# Nanobody interface with the ribosomal silencing factor RsfS

Target, RsfS from Actinomycetota (possibly a single domain): MRPAPEPVSGAEGAGGLAERIAAIASDRKAEDIRVLEVGDLVGYTDQFVICTGNTERHTKAIHDAIYRELKDEGLMPRRVEGDREARWILMDYLECVIHIFTPEARGYYRLEQLWGEAPARAVD

Starting nanobody, numbered sequentially like the target: DVQLQESGGGLVQAGGSLRLSCAASGSVDEIKARGWWRQAPGKEREFVARINRNGRAGLADSVKGRFTISIDSAENTLALQMNRLKPEDTAVYYCFAFTRFLYWGQGTQVTVSS

Predicted structure:
């Protein structure tokens, strides 16, 4: 009889992806990085990572860094949207969706307010 | 893409009721949540209510107990029932739809007189 398998911890696997993405974004000088726990509210993902690049070029550079570093770790996004115009880039990694805004787009859409009851934390 | 058209705004006395409607067209199968924002003169836009695809609703504290949000899936129409209206509820009300991005309509004026 083999021993019972150890429980799978979300904090060590799935729960860590948002922190990893936030760290990459921080290394690329993204501003106002927030992680929202949205799973109970939206149903299609567990967390949003929301951050700001100060220009379209900067949002694209943040996107490129996340894409490249996660690819090197064996992770590919299911979907990327908005990367051409780069005012609002979305990267869907299934359990985590990243939203990268210019300041003007972040203020216009106010995505965080839409999910204001979600637990949220800042990442520096 | 999603197109949204609001209706049902108007002038009402304080304590009265209005029902706003929002028809959605286009990529409606991709909508994950719908709801309402409002903007009063000289103020920033504020969240009013959201309903998710699974039927779970969230309302702003200022309207809880007075407003009800619902979807008629047969007509693909979002509704906001607004009861016990106050002058502070005076605003342009915008319907929104969230797919992976946000869309909203032109807005409908609600005016609550004292």

Every structure and binding outcome described here is a computational prediction, not a measurement.

## The CDR2 and CDR3 contacts

The first variant is R50K/F101D. In the binder's CDR2, R50 hydrogen-bonds to the backbone of target L114, lies against W115 and forms a salt bridge with E117. In CDR3, F101 rests on target E81 and W88. So here's the deal with this variant: it is predicted to bind the target worse. It cannot be placed reliably on RsfS. Lysine offers fewer hydrogen bonds than arginine, and aspartate would bring negative charge near target E81, so either replacement could be responsible.

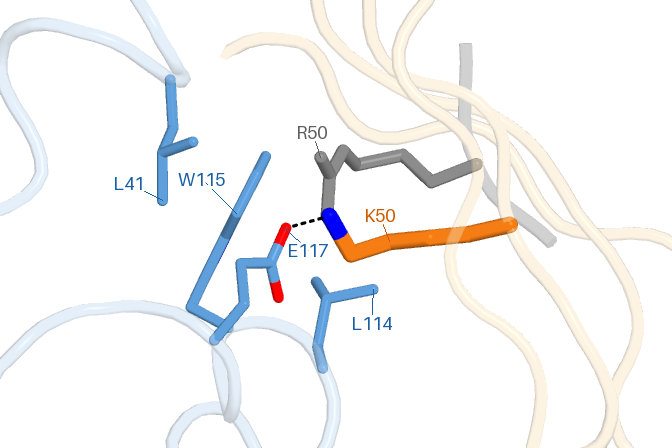
R50K beside target L41, L114, W115 and E117, with the old side chain gray, the new one orange and target residues blue. In every panel, a dashed line is a polar contact in that particular model; the discussion ignores those that don't recur across predictions.

R56Y/F98S also changes both loops. Binder R56 hydrogen-bonds to the backbone of target D40 and touches L41, while F98 sits among target Y44, F48, L111, L114 and W115. The prediction for R56Y/F98S: a far worse binder. Its position on the target is uncertain. Serine probably leaves a hydrophobic pocket unfilled, though the tyrosine may share the blame.

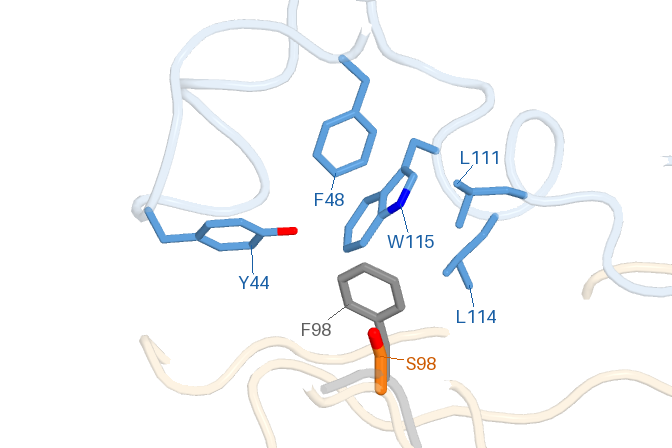
F98S, overlaid on the parent's pose, with target Y44, F48, L111, L114 and W115.

## CDR3 against the target's strands

F101L replaces only the ring that lies on target E81 and W88. The variant is built from the parent sequence, still the starting design, and is predicted to be the weaker binder. No dependable binding mode emerges. Leucine is hydrophobic too, so the loss suggests that phenylalanine's flat shape matters beside the target's tryptophan.

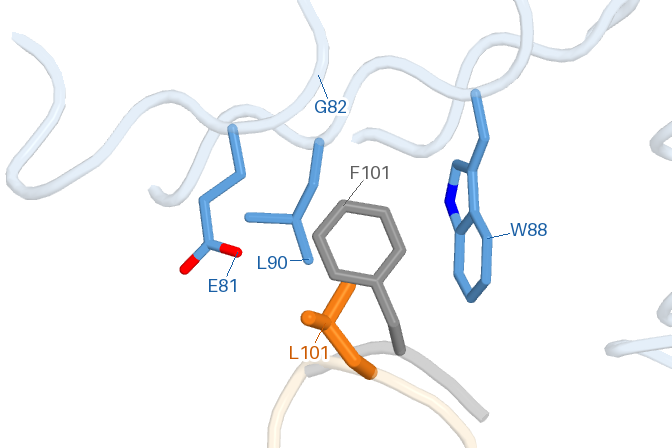
F101L near target E81, G82, W88 and L90.

F101Y/L102I adds a hydroxyl to that ring and changes its neighbor, binder L102, which touches target W88 and Y109. Under this pair, the interface is expected to become weaker. The model leaves the contacts unresolved. The hydroxyl may be hard to accommodate, or isoleucine's branch near the backbone may disturb the loop.

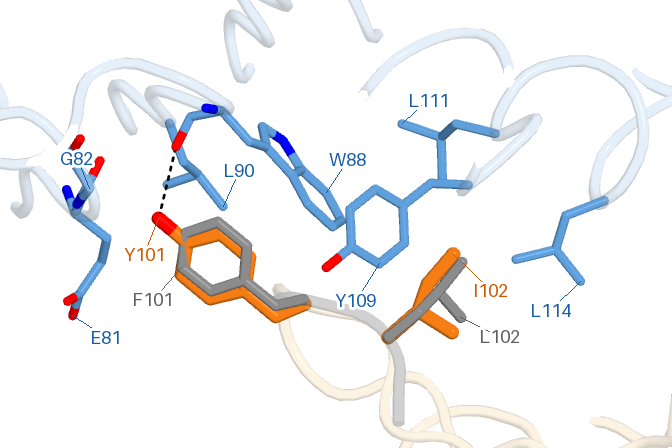
F101Y/L102I with target residues including E81, W88, L90 and Y109.

R56A/F101I removes the binder arginine beside target D40 and L41, along with the ring on E81 and W88. Here the deal is that predicted binding gets worse. The complex has no trustworthy arrangement. Losing the ring could be enough, as with F101L, but the alanine's effect cannot be separated out.

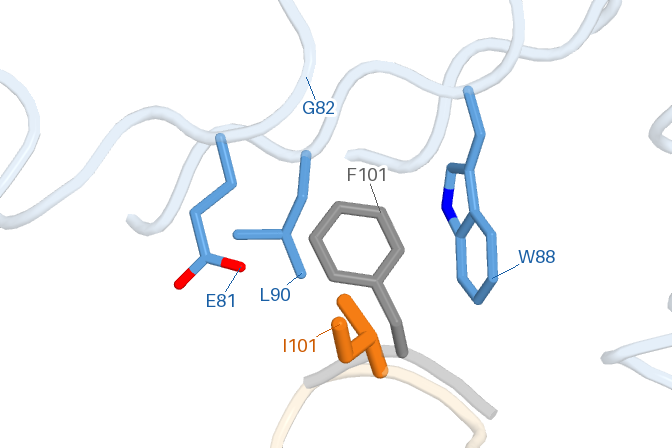
F101I near target E81, G82, W88 and L90.

R100L changes a CDR3 arginine with mixed surroundings. It forms a salt bridge with target E81 and touches L90, but also lies against the like-charged R79. R100L: no real change in predicted binding. The leucine contacts target Y44, R79 and L90. Relief from repulsion and some nonpolar contact plausibly offset the lost salt bridge. The parent sequence keeps R100.

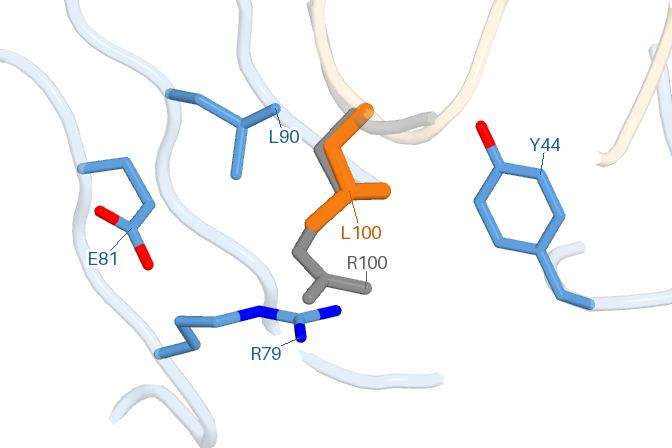
R100L among target Y44, R79, E81 and L90.

## Around target L41 and L114

R50H/R56I replaces two CDR2 arginines, the first meeting target L114, W115 and E117, the second D40 and L41. Compared with the parent sequence, this variant is predicted to be much the weaker binder. It finds no convincing position. Histidine is shorter and mostly uncharged, and isoleucine has no side-chain hydrogen-bond donor, so polar links at both sites may be lost.

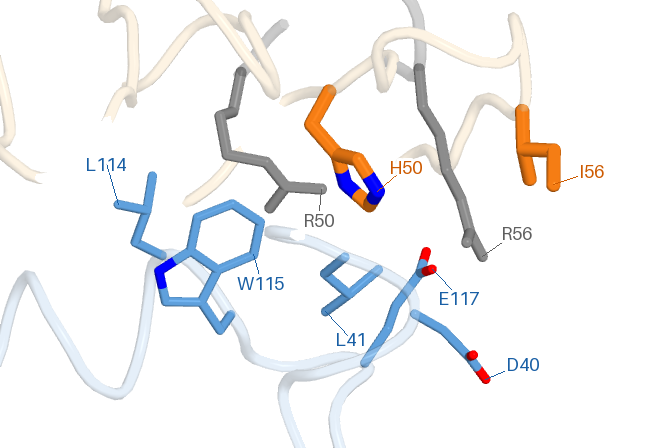
R50H/R56I with target D40, L41, L114, W115 and E117.

R56G/F96I removes the side chain that reaches target D40 and L41 and changes binder F96, a CDR3 ring resting on target L114. Under R56G/F96I, the modelled interface becomes weaker. Its geometry is too uncertain to read. Glycine may loosen CDR2 and isoleucine may cover target L114 poorly, with neither effect isolated.

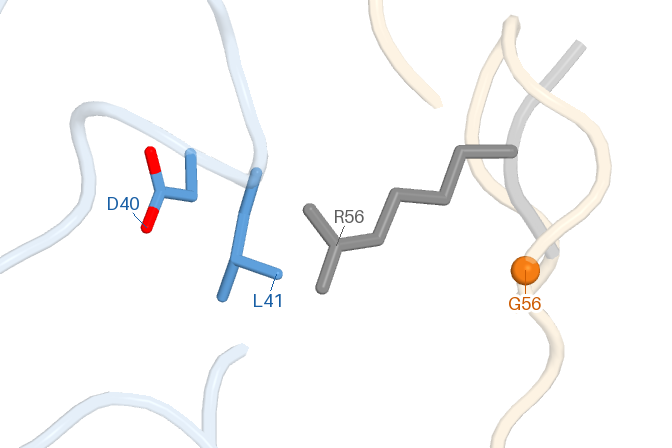
R56G beside target D40 and L41.

R56K puts another long, positive side chain in place of the arginine at target D40 and L41. The deal with this variant is that it is predicted to bind about the same. Lysine still touches target L41 but lacks the hydrogen bond to D40. That bond therefore seems dispensable, at least when length and charge are kept. The replacement is not carried forward.

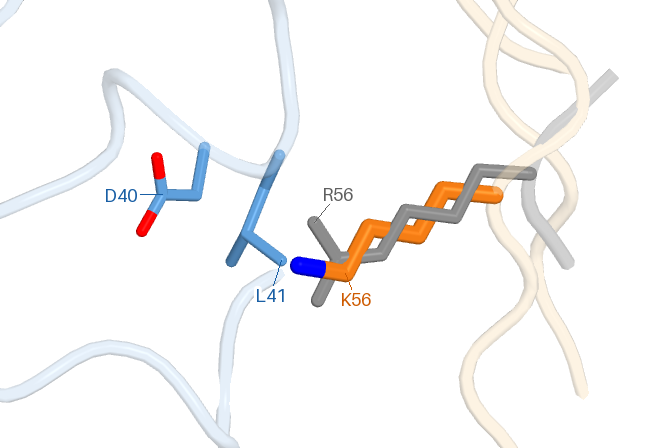
R56K beside target D40 and L41.

F98L puts a smaller hydrophobic residue into the pocket formed by target Y44, F48, L111, L114 and W115. F98L: a worse binder, by prediction. No reliable complex is obtained. Together with the serine variant, this suggests that the pocket needs the bulk and shape of a ring as well as hydrophobicity.

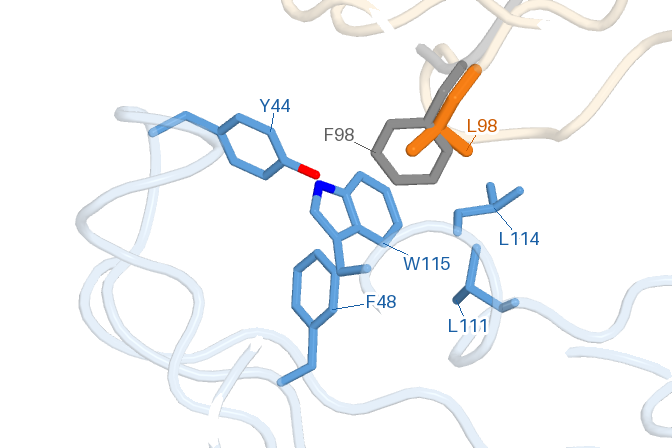
F98L among target Y44, F48, L111, L114 and W115.

R56F sets an aromatic ring where the binder's arginine meets target D40 and L41. Built from the unchanged parent sequence, it is expected to be the weaker binder. Its placement is doubtful. Only lysine has matched arginine here, so a flexible, positive side chain probably suits the area near the acidic target D40.

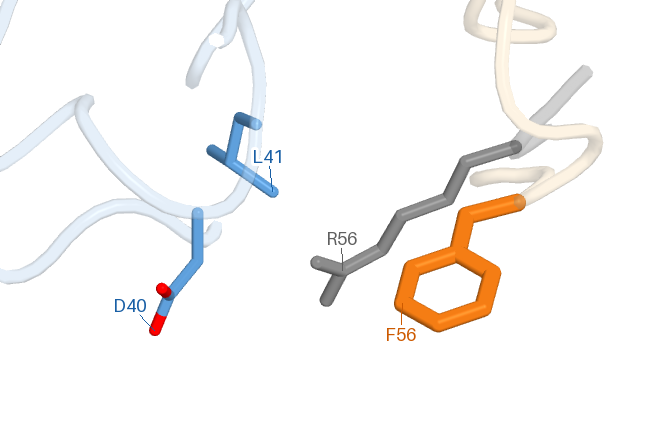
R56F beside target D40 and L41.

F96L changes the binder's ring on target L114, this time alone. Under F96L, the interface is predicted to become far weaker. The model gives no credible docking arrangement. The ring may support neighboring binder residues as well as cover target L114, but its modest contact does not explain why this loss exceeds that of R56G/F96I.

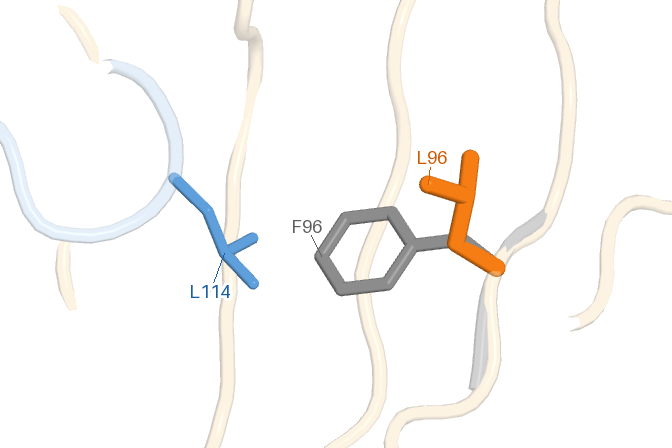
F96L, overlaid on the parent's pose, beside target L114.

## The target surface around L41 and Y44

K32L/N52T changes CDR1 and CDR2 together. Binder K32 lies against target Y44, and N52 hydrogen-bonds to the backbone of target L41. So here's the deal with K32L/N52T: it is predicted to bind the target better. L32 keeps the contact with target Y44, and T52 nestles against target L41 and W115. Leucine offers an uncharged surface and threonine adds a methyl group, both plausibly suited to this hydrophobic patch, although neither can be credited alone. The variant becomes the parent sequence.

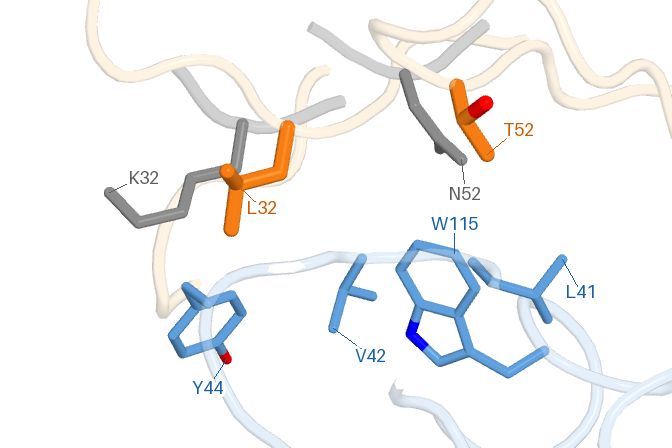
K32L/N52T with target L41, V42, Y44 and W115.

R100L is now made in this new parent, where the arginine forms a salt bridge with target E81 and sits against the positive R79. R100L in this setting: a better predicted binder. The leucine settles among target Y44, F48, L90, D92 and V97, a more extensive and largely hydrophobic site than it reached before. Binder L32 also touches target Y44, so the earlier replacements may help it seat there. The value of a replacement can evidently depend on the surrounding sequence. L100 is carried forward.

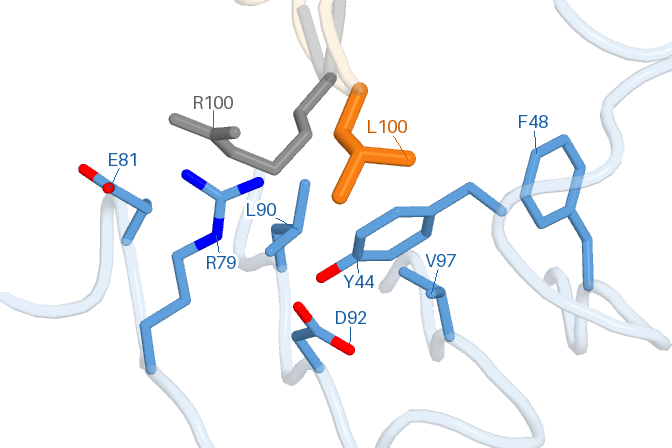
R100L with target Y44, F48, R79, E81, L90, D92 and V97.

L100I swaps that leucine, in contact with target Y44, F48, L90, D92 and V97, for its isomer. Against the updated parent sequence, this variant is predicted to be the weaker binder. Isoleucine touches target Y44, R79 and L90 but misses F48, D92 and V97, just as leucine did in the starting background. Branching closer to the backbone probably keeps it from reaching as deep. The parent retains L100.

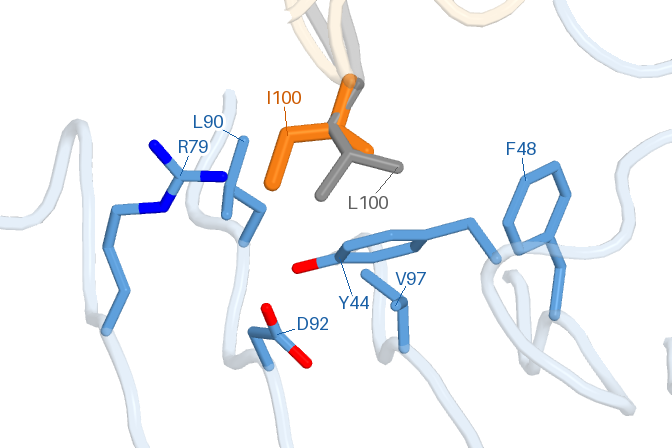
L100I with target Y44, F48, R79, L90, D92 and V97.

N54L changes a CDR2 asparagine that only grazes target D40 and L41. Under N54L, the interface is expected to become stronger. The leucine lies against target L41 and V42, likely covering nonpolar surface that asparagine left exposed. Other contacts shift as well: binder W37 gains target L114, R50 loses its side-chain packing with target L114 and W115, and T52 loses target W115. The replacement is kept.

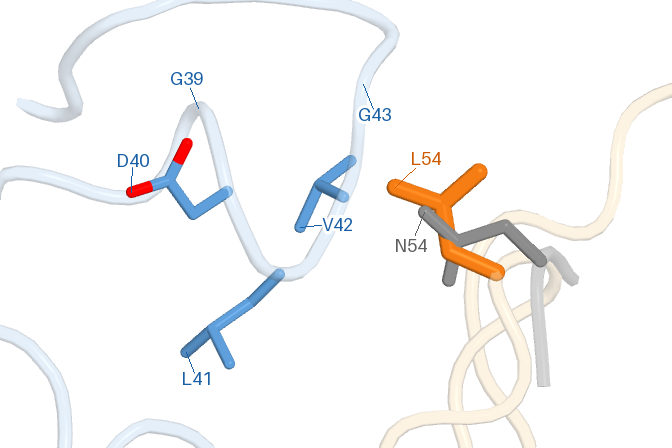
N54L beside target G39, D40, L41, V42 and G43.

## The whole interface

The best design overall is K32L/N52T/N54L/R100L. It is predicted to bind far better than the starting nanobody, with moderate confidence in the modelled interface.

Final sequence: DVQLQESGGGLVQAGGSLRLSCAASGSVDEILARGWWRQAPGKEREFVARITRLGRAGLADSVKGRFTISIDSAENTLALQMNRLKPEDTAVYYCFAFTLFLYWGQGTQVTVSS

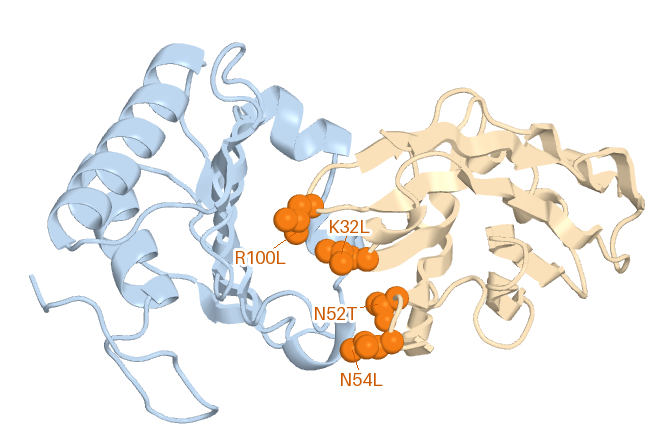
The final complex, with the target pale blue, the binder pale orange and side chains that differ from the start shown as orange spheres.

## What RsfS wants from a binder

The predictions favor an aromatic core in CDR3. Binder F96 covers target L114, F98 fills the pocket of target F48, L111, L114 and W115, and F101 lies on target W88 and L90. Leucine at any of these positions weakens predicted binding.

Around that core, the models favor nonpolar contact: binder L54 on target L41 and V42, and the L32/T52 pair along target L41, V42 and Y44, with T52 also hydrogen-bonding to the L41 backbone. With that pair present, position 100 prefers leucine, reaching toward target F48 and V97, over isoleucine or arginine.

Positive charge appears useful at binder position 56, beside target L41, where arginine and lysine do about equally well and phenylalanine does worse. R50, which binds target E117 and the L114 backbone, and L102, on target W88 and Y109, seem worth keeping, though neither is tested alone. The unchanged framework residues W37, E44, R45 and F47 complete the modelled interface along target Y108 to L114, including a salt bridge from binder E44 to target R110.

The predictions argue against shrinking the CDR3 rings, removing the long positive side chains at 50 and 56, and assuming that one hydrophobic residue can stand in for another.